# Shaping a minibinder for a Geothrix arabinanase domain protein

The target is an extracellular endo-alpha-(1->5)-L-arabinanase C-terminal domain-containing protein from Geothrix.

Target sequence: MLKTYRPFVMIACVLASAPCLLADDAATATGLVGTWEGKWEFADLSGKLVVKIASASGDTLKGESTWYGTAVGDFQDTFTKAKVKGREVKFPEPTMDFEVTLSEDGSTMVGTWTSPVATGKVTLARKK

Starting minibinder: MSNGDYSNFSPKQRERILIYREVLENMIDYIEDEEDRRFLRRILRRLERVKSVEEFREIMEEFIEYAKKKDLRPAYFSFSKELPKD

Folding the sequences together gives this model.
Amino acid sequence: MLKTYRPFVMIACVLASAPCLLADDAATATGLVGTWEGKWEFADLSGKLVVKIASASGDTLKGESTWYGTAVGDFQDTFTKAKVKGREVKFPEPTMDFEVTLSEDGSTMVGTWTSPVATGKVTLARKK
Amino acid sequence: MSNGDYSNFSPKQRERILIYREVLENMIDYIEDEEDRRFLRRILRRLERVKSVEEFREIMEEFIEYAKKKDLRPAYFSFSKELPKD
Repeated sequence: MLKTYRPFVMIACVLASAPCLLADDAATATGLVGTWEGKWEFADLSGKLVVKIASASGDTLKGESTWYGTAVGDFQDTFTKAKVKGREVKFPEPTMDFEVTLSEDGSTMVGTWTSPVATGKVTLARKK
Repeated sequence: MSNGDYSNFSPKQRERILIYREVLENMIDYIEDEEDRRFLRRILRRLERVKSVEEFREIMEEFIEYAKKKDLRPAYFSFSKELPKD
């Protein structure tokens, strides 16, 4: 019992259970890196939205978003703590938050943006 | 005449004005700065009495200029000075 169980058990546990769970969200986050283009909507208003996911670290994403055609014109914001959980991705930003669900084939993200006073829709597609 | 007489507007235009009044009410509840709240109440009252597309544009231009100057970020995604074409 004292001979061998410490190193063997640690290797088996790492390979069999905990790394698989962490790798799922981290692998998803890594796969999201790149440029996503689509639109934001509020009632019958809409405009172009570009989300550039610059890097992933574990389940966390960093990058920037550009919101076109808002009341104040074109507006750029940043995210440093966007999070992946399963197929859900949450982007907390200084101006407002947006939260999307990644499609099963990984090609689109659809969801909502939320400010303190209003909420609308976000639709994004991968741009290569 | 708190609900507004919008007979000069199309149904889509009325819906847009009512949505903007609702968002302005939410902003007044959210924003703590009294100067900003007084300005927003004035915009809201003008929207309650608006009679034409041209008047609407003038009100919203004033609002948008104020929101830019004061950095009222909740306003950025919910407003336009243009009403929909019927």

Every structure and binding outcome here comes from computational prediction, and none has been measured.

## Helix 4 and its neighbors

Problem: What happens when the binder has lysine in place of Val53 on helix 3, plus glycine in place of Pro74 and asparagine in place of Tyr76 on helix 4?

Solution: Predicted affinity decreases, and the starting design remains the incumbent, the best so far. Val53 has no stable partner, but Pro74 rests on target Val117, and Tyr76 lies against target Val72 and Phe75. Losing that nonpolar cover may hurt, though the mutant cannot be placed reliably and no single substitution can be blamed.

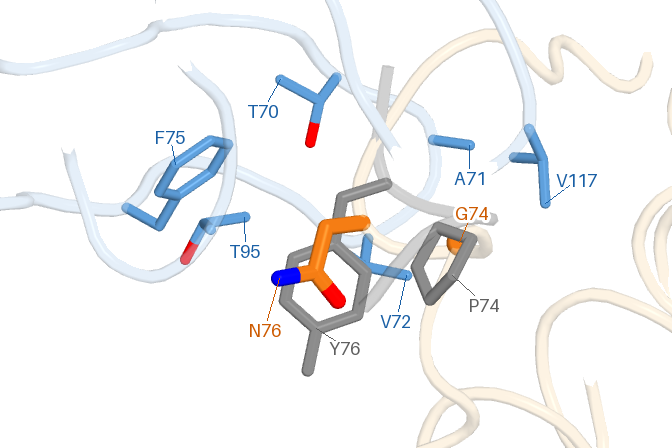
Asparagine in place of Tyr76 and glycine in place of Pro74 near target Val72, Phe75 and Val117, with old side chains gray, new ones orange and target residues blue. The close-ups each come from a single predicted structure, whose polar contacts are dashed; the text follows the consensus of the predictions, so the two can differ.

Problem: How about phenylalanine in place of Val23 on helix 1, with leucine in place of both Arg73 and Tyr76 on helix 4?

Solution: This mutant comes out far behind in the prediction, with no dependable binding position. In the incumbent, Val23 touches target Phe42 and Val117, while Arg73 hydrogen-bonds to target Thr95. Crowding at 23, the missing hydrogen bond or the loss of the tyrosine ring could each contribute.

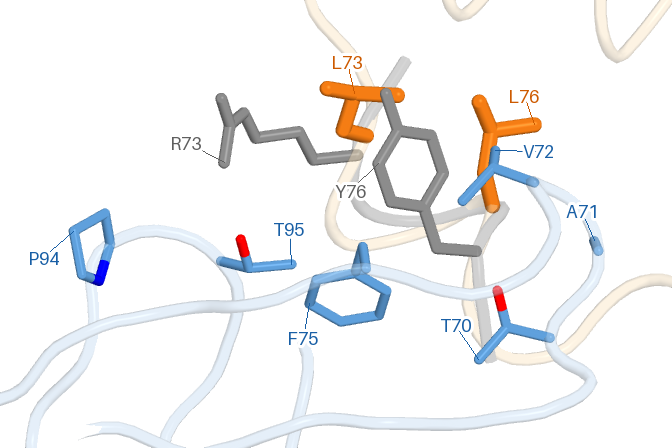
Leucine in place of Tyr76 and Arg73, near target Val72, Phe75 and Thr95.

Problem: What does threonine in place of Arg73 do alone?

Solution: The modelled interaction gets weaker. Threonine loses the hydrogen bond to target Thr95 and finds no lasting replacement, probably because it is too short. Nearby, binder Tyr76 loses its contact with target Phe75 and its backbone hydrogen bond to target Thr70.

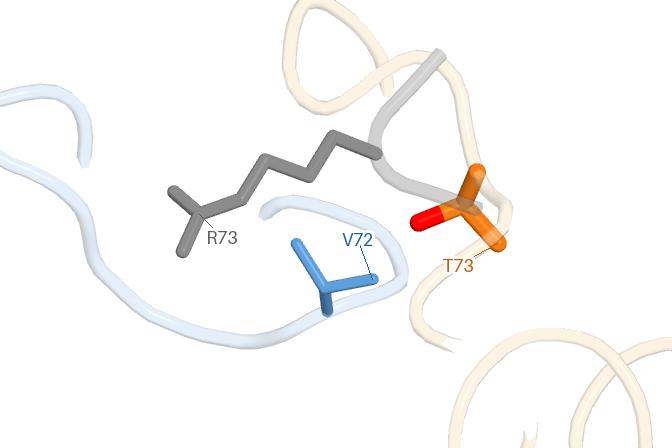
Threonine in place of Arg73 near target Val72, with the old binder superimposed on the new pose.

Problem: What if helix 4 carries lysine in place of Arg73, glutamine in place of Tyr76 and histidine in place of Phe77?

Solution: The combination is computed to be strongly unfavorable, and its placement is uncertain. Phe77 occupies a largely hydrophobic pocket formed by target Trp67, Thr70, Phe75, Thr95, Met96 and Trp113. More polar side chains at 76 and 77 plausibly suit this region poorly, although the three effects cannot be separated.

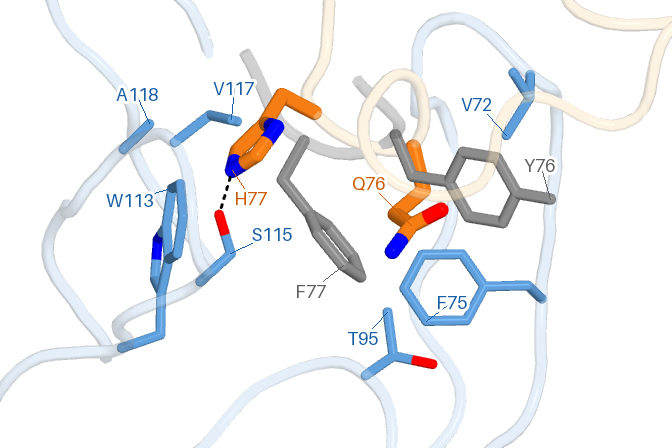
Histidine in place of Phe77 and glutamine in place of Tyr76, near target Val72, Phe75 and Trp113.

Problem: How does isoleucine in place of Arg73 fare?

Solution: Predicted affinity decreases sharply, and no convincing bound arrangement emerges. Isoleucine's side chain cannot hydrogen-bond to target Thr95. Like threonine, it is short, uncharged and branched near the backbone, suggesting that arginine's reach, charge or better fit in a helix matters here.

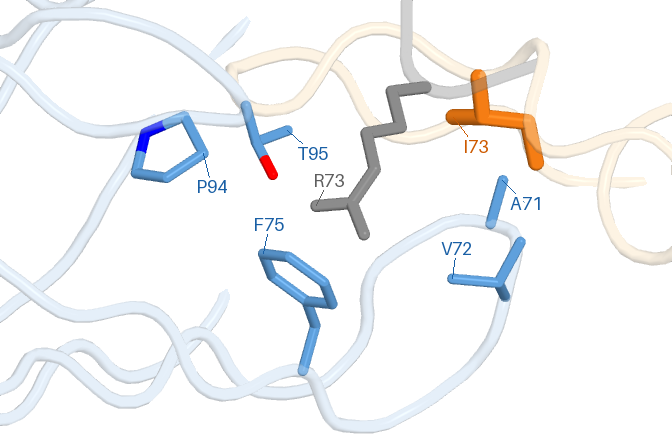
Isoleucine in place of Arg73, overlaid on the incumbent's pose near target Phe75, Pro94 and Thr95.

## Helix 3 and the loop after helix 4

Problem: What follows from glutamate in place of Lys68, a charge reversal on helix 3?

Solution: The mutant comes out behind in the prediction. Lys68 leans on target Val72, and glutamate offers a shorter hydrocarbon stretch for that job. Without a trustworthy model of the new complex, either length or charge could be responsible.

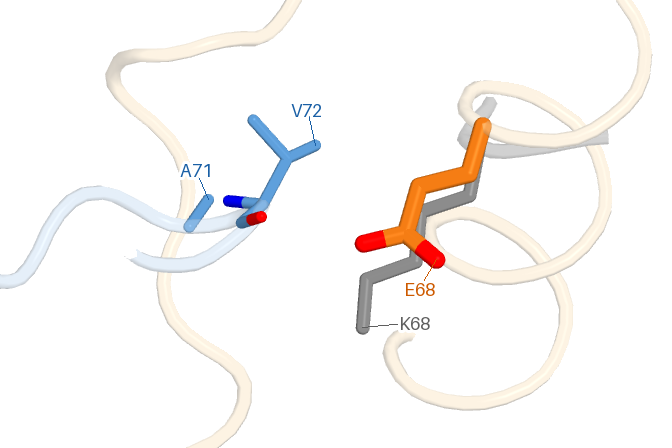
Glutamate in place of Lys68, beside target Ala71 and Val72.

Problem: How does the loop respond to tyrosine in place of Ser80?

Solution: The substitution is computed to be unfavorable. Serine touches target Leu45; tyrosine keeps that contact, reaches target Gly69 and Thr70, and hydrogen-bonds to the Gly69 backbone. These gains do not explain the result, a reminder that extra contacts need not improve a design.

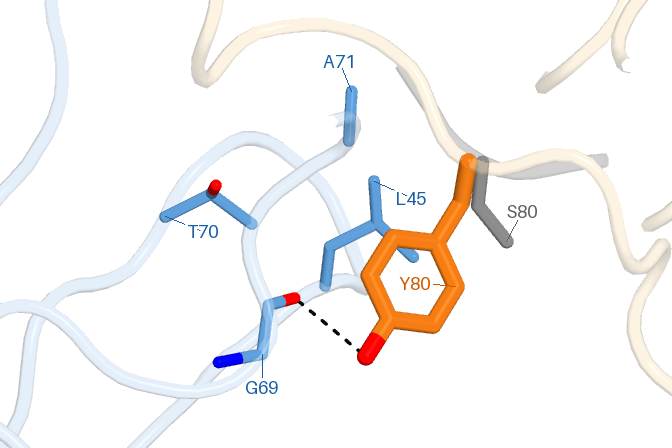
Tyrosine in place of Ser80, with target Leu45, Gly69 and Thr70.

Problem: And glutamine in place of Phe79, next door in the loop?

Solution: Predicted affinity decreases. Both side chains only graze target Leu45 and Ala71, but binder Asn26 loses its hydrogen bond to the backbone of target Val117. The effect may be indirect, with phenylalanine helping to hold the binder's shape.

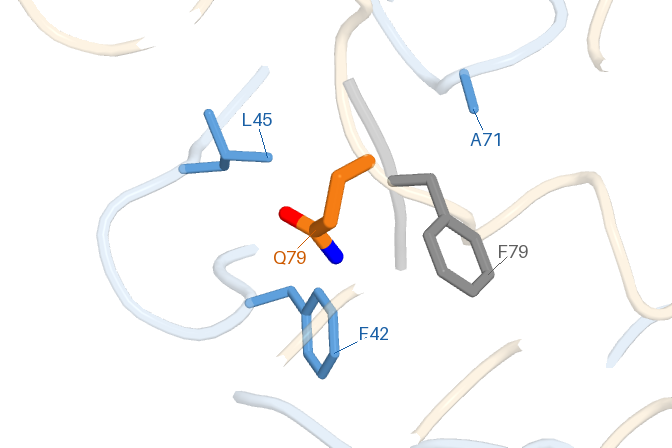
Glutamine in place of Phe79, near target Phe42, Leu45 and Ala71.

## The aromatic pocket and the surrounding surface

Problem: What happens with methionine in place of Phe77 on helix 4?

Solution: The modelled interaction gets much stronger, and this mutant becomes the incumbent. Methionine keeps phenylalanine's pocket contacts except target Thr95, and adds target Trp40. A slimmer nonpolar side chain may fit among these rings more easily. Elsewhere, binder Arg73 gains a salt bridge with target Asp77, while binder Tyr76 gives up its backbone hydrogen bond to target Thr70.

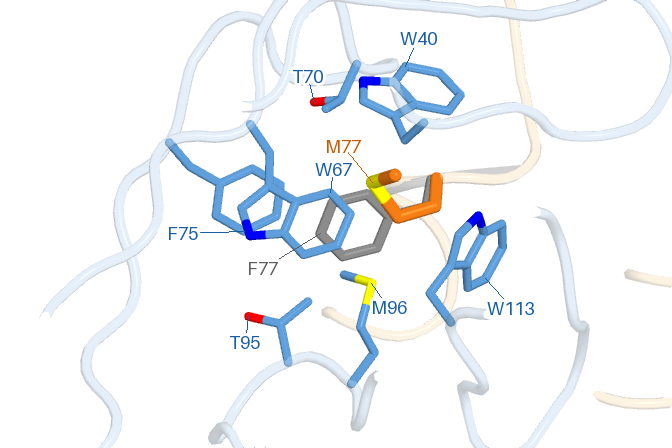
Methionine in place of Phe77, among target Trp40, Trp67, Phe75, Met96 and Trp113.

Problem: With Met77 carried forward, what does tryptophan in place of Pro74 do?

Solution: It falls behind in the prediction. Proline sits against target Val117, whereas the larger tryptophan merely brushes target Ser115 and Pro116. Binder Asn26 also loses its hydrogen bond to target Val117, so the ring seems poorly seated in this setting.

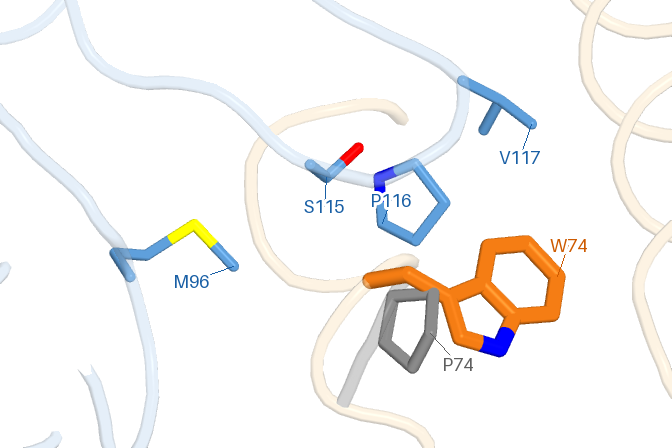
Tryptophan in place of Pro74, near target Ser115, Pro116 and Val117.

Problem: What about tyrosine in place of Ile19 on helix 1?

Solution: Predicted affinity drops steeply. Isoleucine makes a hydrophobic contact with target Phe42, and a bigger ring with a polar tip may not fit there. That remains an inference, because the mutant's position on the target is unresolved.

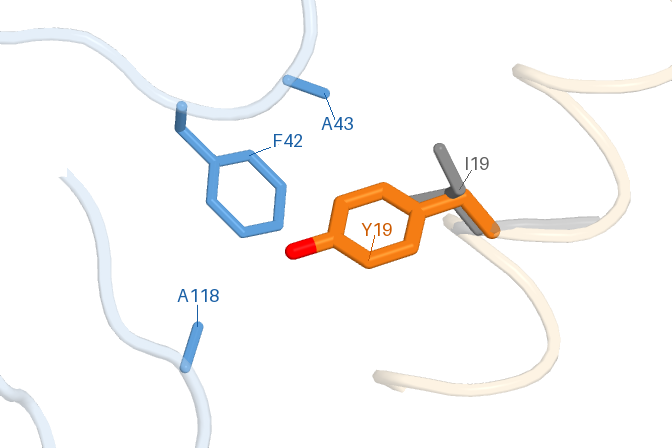
Tyrosine in place of Ile19, overlaid on the incumbent's pose near target Phe42, Ala43 and Ala118.

Problem: What comes of combining histidine in place of Tyr20 on helix 1 with tryptophan in place of Pro74 and alanine in place of Ser78 on helix 4?

Solution: The trio is computed to be favorable, and all three join the incumbent. Trp74 now lies against target Pro116 and Val117, and its backbone hydrogen-bonds to target Ser115. Ala78 keeps serine's contact with target Phe42, while His20 gives up tyrosine's faint touch on target Leu45. Binder Arg73 loses its bonds to target Asp77 and Thr95.

Since Trp74 alone is unfavorable in the prediction, at least one companion substitution matters. Alanine favors helices and suits a nonpolar neighbor, so it may help seat the tryptophan, but no mutant isolates its role.

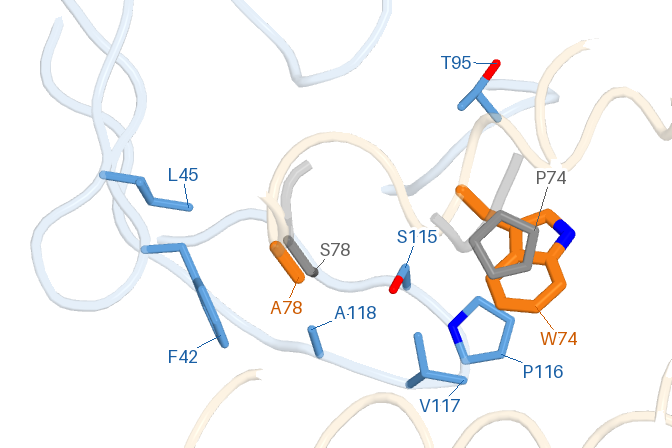
Tryptophan in place of Pro74 and alanine in place of Ser78, with target Phe42, Ser115, Pro116 and Val117.

Problem: What is the effect of lysine in place of Arg16 on helix 1?

Solution: The modelled interaction gets far weaker. Both residues form a salt bridge with target Asp44, and lysine also nestles against it, so the contacts leave the loss unexplained. Arginine's broad, flat charged group may offer better hydrogen-bonding geometry.

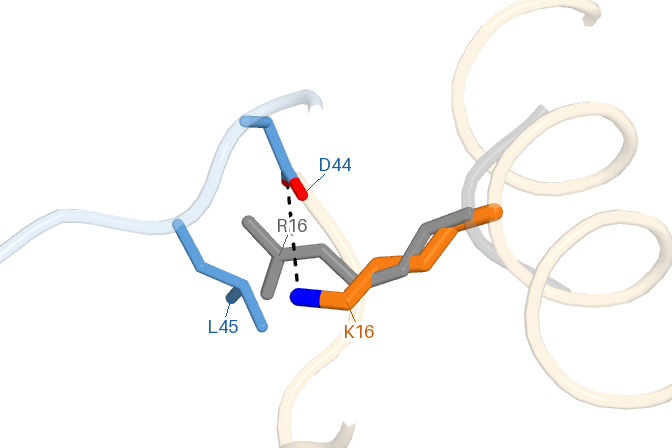
Lysine in place of Arg16, beside target Asp44 and Leu45.

Problem: How does proline in place of Met77 compare?

Solution: Predicted affinity is essentially unchanged, and the incumbent keeps methionine. Proline loses target Thr70 but retains the other pocket contacts, including target Trp40. Binder Arg73 gains target Phe75 and the Asp77 salt bridge, and binder Trp74 reaches target Thr95, perhaps compensating. The pocket apparently accepts quite different nonpolar side chains smaller than phenylalanine.

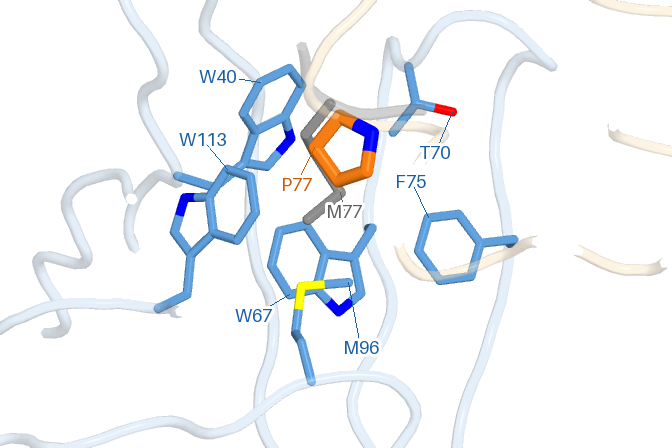
Proline in place of Met77, among target Trp40, Trp67, Phe75, Met96 and Trp113.

## Helix 1 beside target Pro116 and Val117

Problem: What does histidine in place of Asn26 bring to helix 1?

Solution: Predicted affinity increases, making this mutant the incumbent. Histidine stays against target Val117 but drops asparagine's hydrogen bond to its backbone, so that bond appears dispensable.

The surroundings rearrange too. Binder Tyr30 gains contact with target Val117 as binder Val23 and Met27 lose it. Binder Trp74 gives up its hydrogen bond to target Ser115 and reaches target Trp113, and binder Arg73 regains its salt bridge with target Asp77. The benefit may lie in this wider resettling.

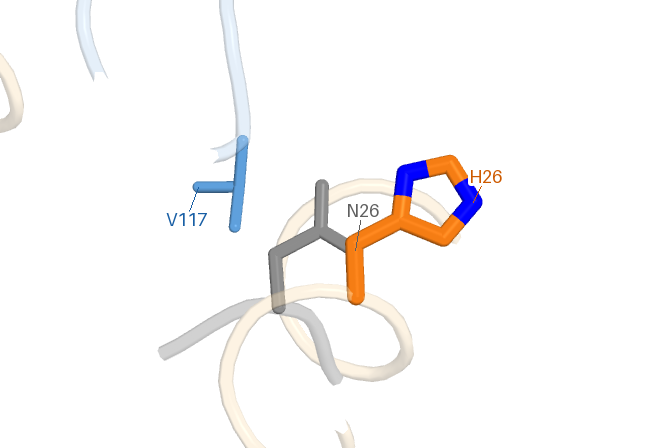
Histidine in place of Asn26, next to target Val117.

Problem: One turn along the helix, what about asparagine in place of Tyr30?

Solution: This mutant comes out behind in the prediction. Tyrosine covers target Pro116 and Val117, a nonpolar patch that small, polar asparagine does not hold. Binder Arg73 loses its salt bridge, and binder Trp74 shifts from target Trp113 and Ala118 to Pro116. Binder Met27 returns to target Val117, apparently without making up the difference.

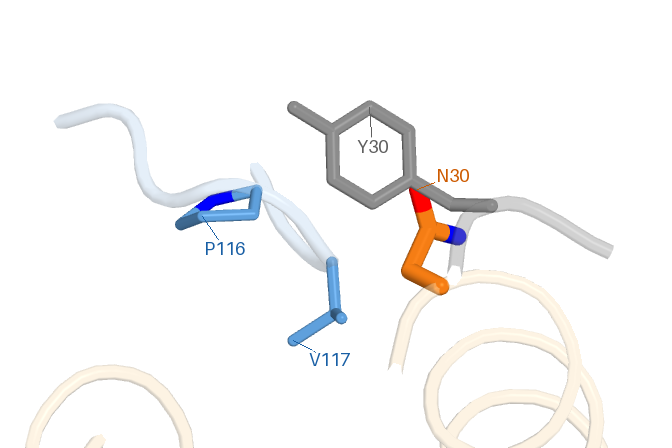
Asparagine in place of Tyr30, near target Pro116 and Val117.

## The whole interface

The best design carries His20, His26, Trp74, Met77 and Ala78, and comes out far ahead of the start in the prediction, with a confidently modelled interface.

Its sequence: MSNGDYSNFSPKQRERILIHREVLEHMIDYIEDEEDRRFLRRILRRLERVKSVEEFREIMEEFIEYAKKKDLRWAYMAFSKELPKD

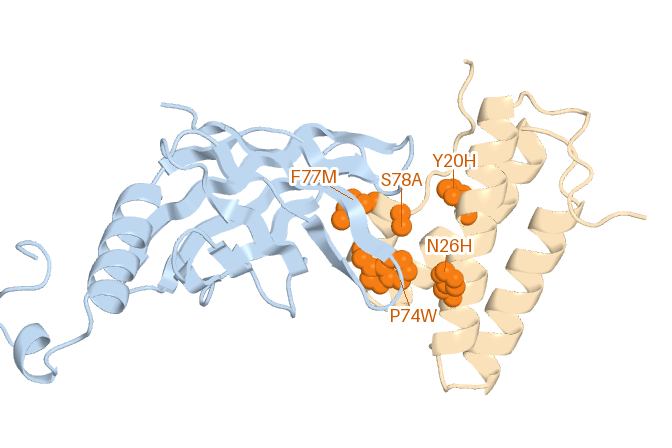
The final complex, with the target pale blue, the binder pale orange and side chains that differ from the start as orange spheres.

The predictions favor a nonpolar, nonaromatic residue at binder position 77, methionine or about equally proline, in the pocket lined by target Trp40, Trp67, Phe75, Met96 and Trp113. Beside it, they prefer long, charged Arg73 near target Asp77. Trp74 is favored in the company of His20 and Ala78, though not alone. Aromatic Tyr76 covers target Val72 and Phe75, but its value is never tested separately.

On helix 1, the preferred residues are Arg16 against target Asp44, compact hydrophobic Ile19 and probably Val23 against target Phe42, and the rings of His26 and Tyr30 over target Val117.

The same predictions argue against short branched residues at 73, lysine at 16, tyrosine at 19 or 80, asparagine at 30, glutamate at 68 and glutamine at 79. Overall, they favor well-fitted nonpolar surfaces flanked by two arginines more than added bulk or extra hydrogen bonds.